Engineer: The target is the bacterial ribosomal processing cysteine protease Prp: MTTVIFRKTGQGEYRELECRGHAGYAERGEDIVCAALSILVINTLNSLEELCGLPVRPEEDEKRGRIACGFPDGLDERAVVLLDSLALGCVSIEKQYGRKYCKVKFEEV

The starting minibinder is: GNEYQEIVNALLRRARSDNSEESLIVANPAALIVFAEEFAEESDDPELARQVVRIVAKVAADQLEEFLLRRRRRQ

This is the structural model for those sequences.
């Protein structure tokens, strides 16, 4: 199971994005969904930098399939569109493949 | 060069320069498809790669379809 976590302030402002892969070995279907979610996340981080001019400093742990990125200075309106699009894409995958493969969380910070 | 990638690069340049949310909504799904295809080219497992691309491409297509529907309602 791959978990994607969006951390927001009480006023709805994005502050952190985290994607956690499963620990240990996974079934083929779990690997496929994890790769798809990772592609969505990485593409979003690239677009934040290339299209919105936001310098991103993601943390990556390849052994655990973990990608995390903070947004301490907040996001402008265009960057929020990208995070919302990512969230909708992740939720769409969660709905289609089920919680065995994908869980999307929204947490307050 | 890939002709599709040249189109995506043009969309990315436009989204960067015109500063509109509308340009971004189109450019991001297109870039997503290109990135997924690059992942597939590097994969040791072509069957897995095709399934990954199919999932990512559906997400991109749904996002682009939603944009087109919103544009028609405003017209």
């Amino acid at each position: 199971m791959t978990t994607v976590i969006f951390r927001k302030t009480g006023q709805g402002e994005y502050r952190e994005l985290e994607c956690r892969g499963h620990a240990g070995y996974a079934e083929r279907g779990e690997d496929i969904v994890c790769a798809a979610l990772s592609i969505l996340v990485i593409n979003t981080l690239n677009s934040l930098e290339e299209l919105c001019g936001l310098p991103v400093r993601p943390e990556e742990d390849e052994k655990r399939g973990r990608i995390a990125c903070g947004f301490p200075d907040g996001l402008d309106e265009r960057a929020v569109v990208l995070l919302d699009s990512l969230a909708l894409g992740c939720v769409s995958i969660e709905k289609q493949y089920g919680r065995k493969y994908c869980k999307v969380k929204f947490e307050e910070v | 060069g890939n002709e599709y990638q040249e189109i995506v690069n043009a969309l990315l340049r436009r989204a960067r320069s015109d500063n509109s949310e509308e340009s971004l909504i189109v450019a991001n799904p297109a870039a997503l498809i290109v990135f997924a295809e690059e992942f597939a080219e590097e994969s040791d497992d072509p069957e897995l790669a095709r399934q990954v691309v199919r999932i990512v491409a559906k997400v991109a297509a749904d996002q682009l379809e939603e944009f087109l529907l919103r544009r028609r309602r405003r017209q």

Analyst: Every structure and every effect on binding here is a model's prediction, not a measurement.

Engineer: What does the binder mutation A31V do in the first round?

Analyst: It is predicted to destabilize the complex, so the starting design remains the parent sequence. Alanine and valine alike only graze the target's N43 from helix 2. Elsewhere, binder A15 loses its backbone hydrogen bond to target R78, and binder F39 leaves target A35. Valine's branching suits a helix poorly and may shift the fit.

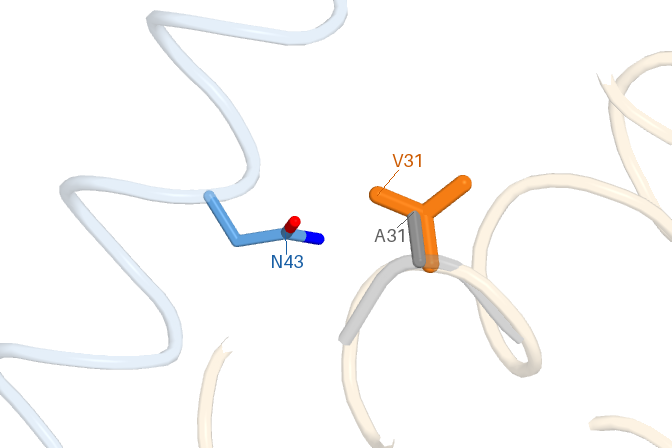
A31V beside target N43, with the old side chain gray, the new one orange and the target blue. In every panel, a dashed line is a polar contact in that particular model; the discussion ignores those that don't recur across predictions.

Engineer: What about A15V/I25F/I55T?

Analyst: Predicted stability is about the same, and the parent sequence stays. In helix 1, V15 trades the bond to target R78 for packing against target L51. F25 in helix 2 covers target V81, as isoleucine did. T55 in helix 3 still meets the target's A36, I93 and Y97, and adds hydrogen bonds to its Q96 and Y97. Binder N28, however, loses its bond to target S47, so gains and losses may cancel.

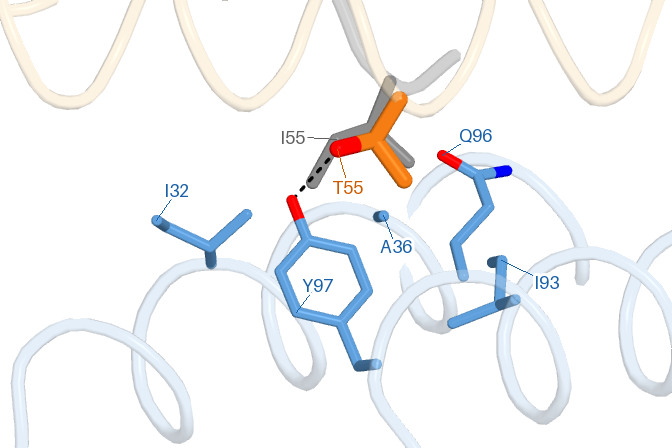
I55T among target I32, A36, I93, Q96 and Y97.

Engineer: And E21L, in helix 2?

Analyst: This mutation is predicted to stabilize the complex, and it enters the parent sequence. The glutamate lay against target V81 but close to another negative charge, target E77. Leucine packs against the target's E77, R78 and V81. It probably helps both by removing the repulsion and by covering more nonpolar surface, which includes the carbon stems of charged side chains.

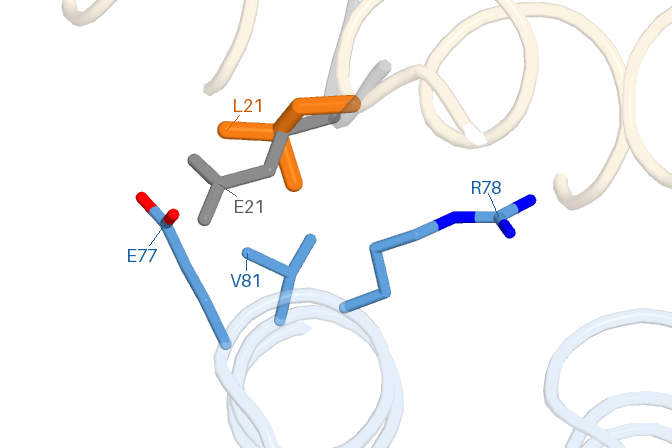
E21L with target E77, R78 and V81.

Engineer: How does F39L/Q63N fare?

Analyst: The pair is predicted to destabilize the complex severely and is dropped. No reliable pose emerges, so only the old contacts can guide us. In helix 2, F39 rested on the target's A35 and I39; in helix 3, Q63 hydrogen-bonded to the backbone of target S85. Both replacements are smaller and may fall short of those partners, but their effects can't be separated.

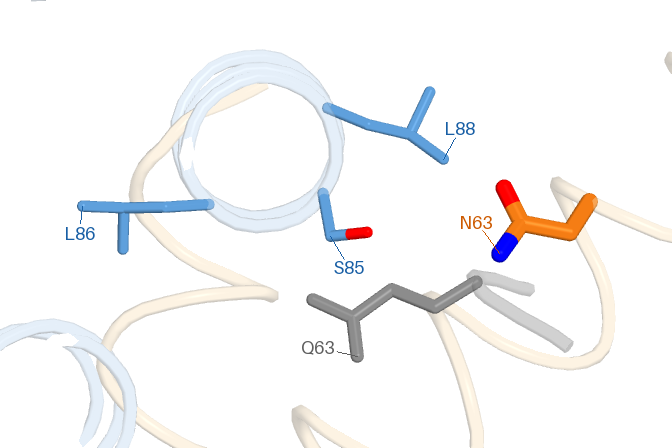
Q63N laid onto the earlier design's pose, near target S85, L86 and L88.

Engineer: Suppose that position changes alone, as Q63M.

Analyst: A large destabilization is predicted again, so glutamine stays. Methionine has a similar reach but cannot donate the hydrogen bond to target S85, and it only brushes that residue and target L88. Binder V52 also loses contact with target A36. The site seems to need a polar tip at the right distance.

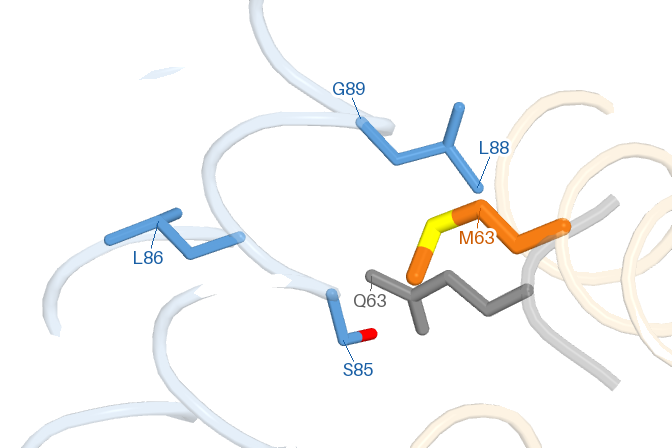
Q63M with target S85, L86, L88 and G89.

Engineer: What happens with S20W/L48D/V59I?

Analyst: They are predicted to destabilize the complex greatly and are not kept. In the loop before helix 2, W20 lies against the target's E77 and R78 but loses serine's backbone bond to R78. In helix 3, D48 still meets target I32, placing a charge against a hydrophobic side chain. V59 reached the target's L40, G89 and I93, whereas I59 keeps only I93, perhaps because it is too large to seat there. Any of these could contribute.

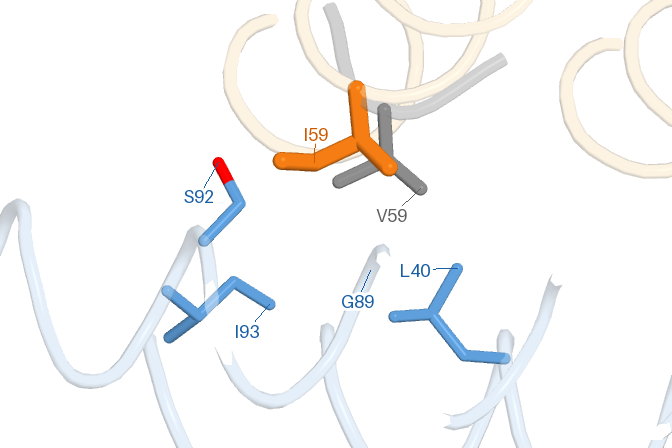
V59I among target L40, G89, S92 and I93.

Engineer: The next round brings E47K/V56A/R70F, all in helix 3.

Analyst: That set is predicted to destabilize the complex sharply, leaving no dependable pose, and is discarded. E47 formed a salt bridge with target R28, which lysine would be expected to repel. V56 packed against the target's A36 and I39, where alanine could leave a gap. R70 hardly touched target D84. The first two are plausible causes, though neither is isolated.

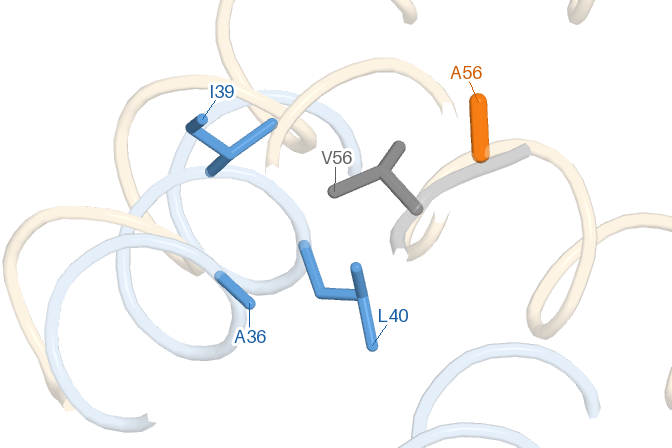
V56A laid onto the earlier design's pose, facing target A36, I39 and L40.

Engineer: Does L32S/L48I make a difference?

Analyst: Hardly any to predicted stability, so the parent sequence is unchanged. In helix 2, L32 touched the target's I39, L40 and N43. Serine keeps only N43, but binder A36 now packs against target I39, possibly compensating. I48 holds on to target I32 and also reaches target R28. A large hydrophobic side chain appears dispensable at binder position 32.

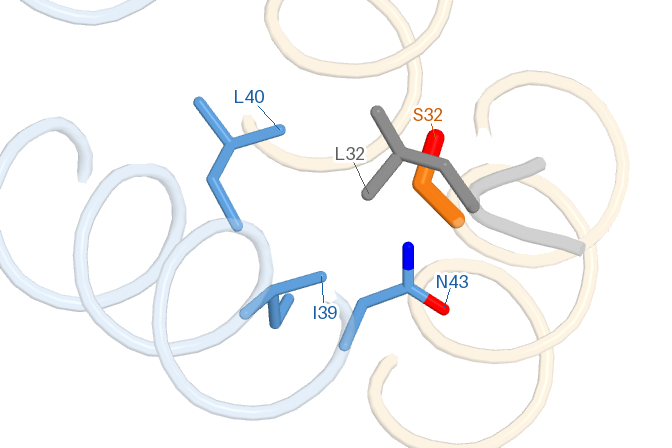
L32S beside target I39, L40 and N43.

Engineer: What comes of S20G/D62E?

Analyst: The prediction is a much less stable complex, so neither carries forward. In helix 3, D62 only skimmed the target's L88 and S92, and the longer glutamate gains a hydrogen bond to S92. But G20 loses the backbone bond to target R78, and binder L32 slips off target I39. Glycine may loosen the loop, although the blame can't be assigned. A new hydrogen bond does not guarantee a better design.

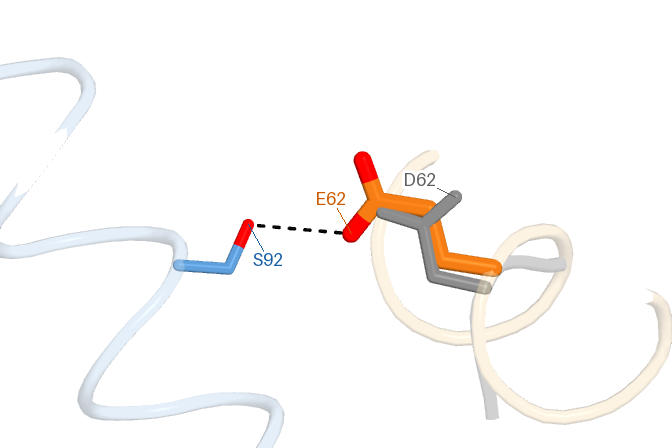
D62E next to target S92.

Engineer: And D62P alone?

Analyst: Proline is predicted to destabilize the complex heavily and is left out. It makes no lasting contact with the target, and its neighbors suffer: binder V59 loses target L40, and binder Q63 loses its bond to target S85. Proline lacks the backbone hydrogen a helix needs, so it probably distorts this stretch of helix 3.

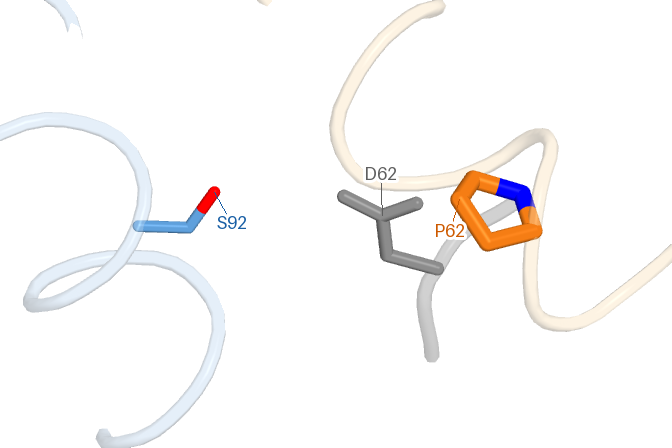
D62P near target S92.

Engineer: What do the tryptophans in A36W/D45W/Q51W do?

Analyst: Together they are predicted to destabilize the complex drastically, and the parent sequence stands. No credible pose remains. Binder A36, in helix 2, sat just at the edge of target I39. D45, in the following loop, made a salt bridge with target R28, and Q51, in helix 3, lay against target I32. The bridge is no longer possible, and the bulky rings may crowd the interface.

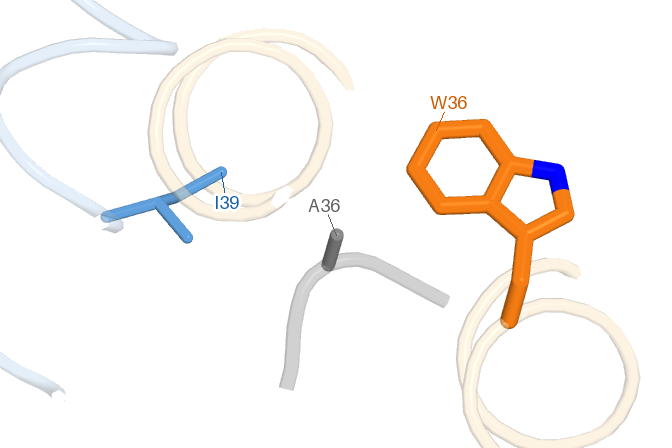
A36W laid onto the earlier design's pose, beside target I39.

Engineer: How about L32P?

Analyst: It is predicted to destabilize the complex profoundly, with no trustworthy pose, and is rejected. Leucine's contacts with the target's I39, L40 and N43 would be at risk, but serine gave up much of that packing at little apparent cost. The likelier problem is that proline disrupts helix 2.

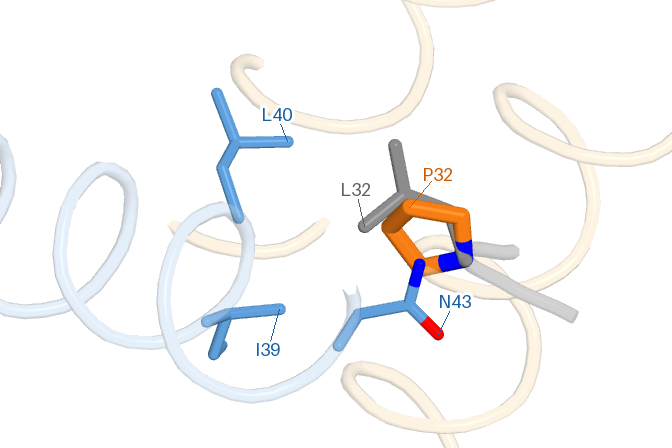
L32P laid onto the earlier design's pose, near target I39, L40 and N43.

Engineer: Where does R16Y/D45I/Q51Y lead?

Analyst: To a large predicted destabilization and no convincing pose, so it is set aside. R16, in helix 1, lightly touched the target's E50 and L51. As with the tryptophans, the D45 salt bridge to target R28 is removed and an aromatic ring replaces Q51 beside target I32. The repetition casts suspicion on those two binder positions without distinguishing between them.

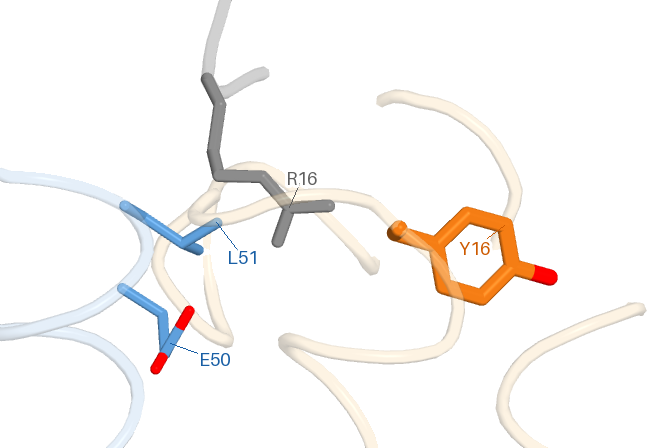
R16Y laid onto the earlier design's pose, near target E50 and L51.

Engineer: F35Y adds just a hydroxyl in helix 2. What is its effect?

Analyst: That small addition is predicted to destabilize the complex severely, so phenylalanine stays. The ring packed against the target's I39 and I42, and the variant has no well-defined pose. The hydroxyl may clash, or be buried on this hydrophobic patch without a hydrogen-bonding partner.

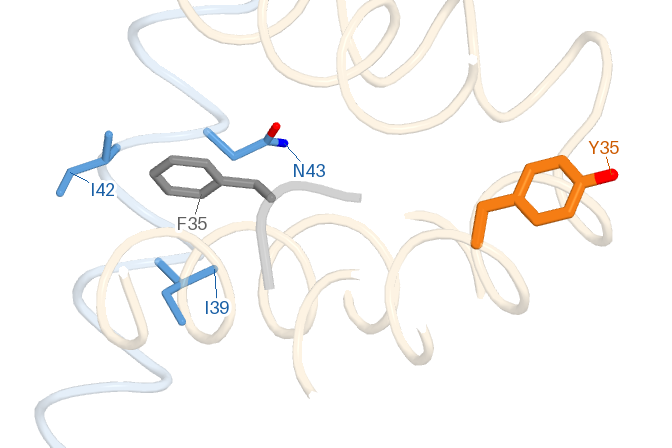
F35Y laid onto the earlier design's pose, by target I39, I42 and N43.

Engineer: What if position 32 takes a charge, with L32E?

Analyst: The mutation is predicted to leave stability essentially unchanged, and it isn't adopted. Glutamate keeps contact with the target's L40 and N43 but gives up I39, which binder A36 again picks up. Binder Q63 also gains a hydrogen bond to target S85. Position 32 seems to accept varied chemistry provided the helix survives.

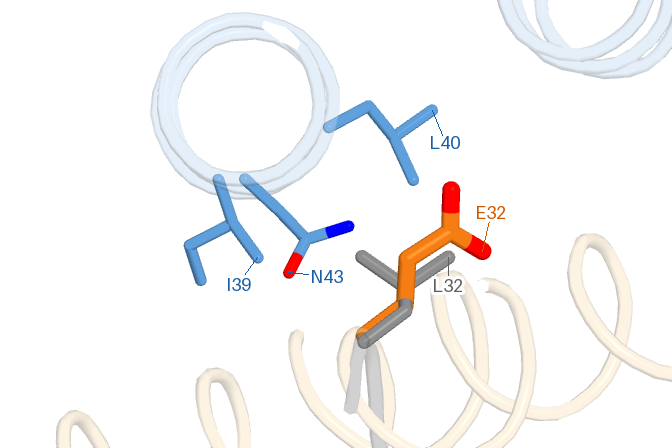
L32E with target I39, L40 and N43.

Engineer: What does R16Y do by itself?

Analyst: It is predicted to destabilize the complex, though less than the triple mutation did, and arginine is retained. Tyrosine barely reaches target L51 and loses the light contact with target E50, whose charge may favor arginine. Farther off, binder N28 loses its bond to target S47, and binder V59 leaves target L40. The local contacts don't explain those distant changes.

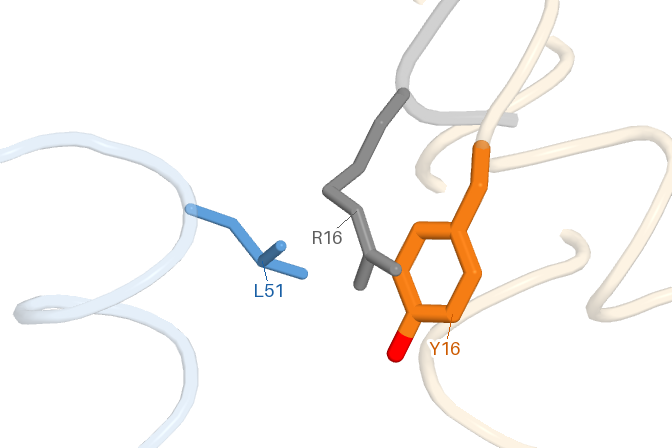
R16Y near target L51, with the old binder laid onto the new pose.

Engineer: And Q51V/F67Q, both in helix 3?

Analyst: A steep loss of stability is predicted, with no reliable pose, so the parent sequence holds. Q51 packed against target I32, and F67 covered the target's V81, D84 and S85. Glutamine would give up that broad nonpolar face, while valine is shorter than the residue it replaces and less suited to a helix. Either could be responsible.

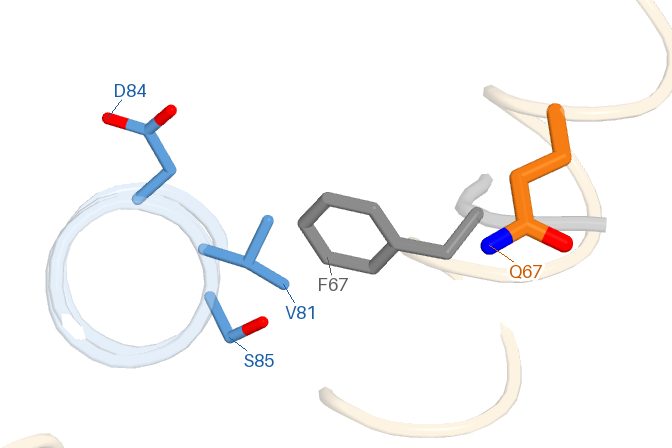
F67Q laid onto the earlier design's pose, by target V81, D84 and S85.

Engineer: How does L32A/F35M/L48M turn out?

Analyst: This combination is predicted to stabilize the complex and becomes the parent sequence. A32 gives up the target's I39 and L40 but packs against its N43 and forms a backbone hydrogen bond with it. M35 keeps the target's I39 and I42 and also reaches N43, while M48 adds target D31 to its contact with I32. Binder N28 gains a backbone bond to target N43, and binder A15 packs against target L51. A small alanine beside a flexible methionine may let helix 2 settle closer, but no single mutation can be credited.

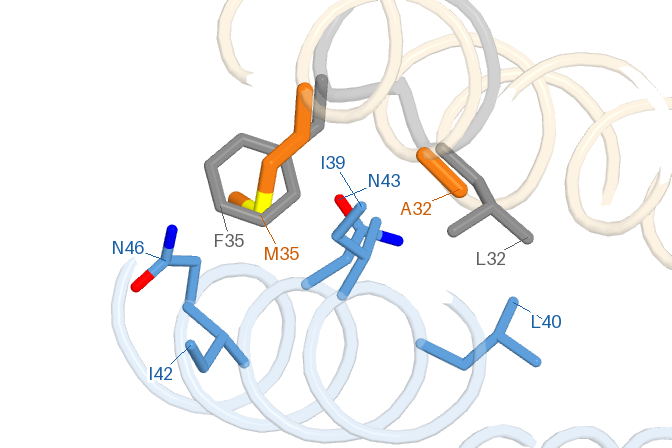
F35M and L32A with target I39, L40, I42, N43 and N46.

Engineer: What about Y4F/I25V on that background?

Analyst: The pair is predicted to stabilize the complex further, and both mutations join the parent sequence. Position 4, in helix 1, has no persistent target contact with either ring, and V25 only grazes target V81, where isoleucine packed against it. These contacts don't account for the gain.

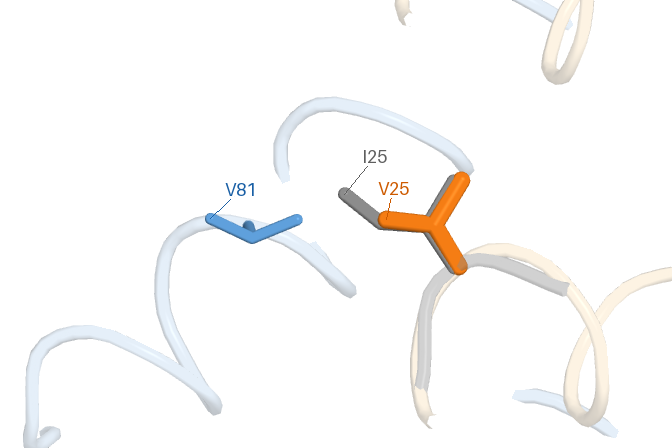
I25V beside target V81.

Engineer: Which design is best overall?

Analyst: The one carrying Y4F/E21L/I25V/L32A/F35M/L48M, which has a confidently modelled interface and is predicted to form a far more stable complex than the starting design.

Its sequence is: GNEFQEIVNALLRRARSDNSLESLVVANPAAAIVMAEEFAEESDDPEMARQVVRIVAKVAADQLEEFLLRRRRRQ

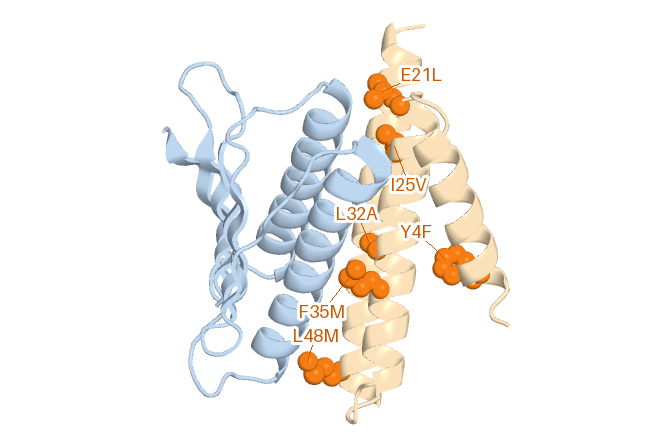
The final complex, with the target pale blue, the binder pale orange and side chains that differ from the start as orange spheres.

Engineer: So what does this target want from a binder?

Analyst: The predictions favor intact helices laying well-fitted nonpolar side chains along the target's helices. Binder L12, A15, L21 and L24 cover the patch formed by target L51, R78, V81 and L82, and position 21 does better with leucine than with an acid near target E77. Binder M35 and F39 cover target I39 and its neighbors. Binder M48, V52, I55, V56 and V59 run from target I32 past A36 to I93. Alanine at binder position 32 fits beside target N43 in the best design, though that position is tolerant.

The favored polar anchors are binder N28 bonding to target N43 and S47, binder Q63 to the backbone of target S85, and the salt bridges from binder R16 to target E50 and binder D45 to target R28.

The predictions argue against proline at binder positions 32 and 62, tyrosine at 16 or 35, valine at 31 and methionine at 63. Less certainly, because these came only in combinations, they discourage replacing binder S20, F39, Q51, V56, V59 or F67, or removing the acids that face target R28.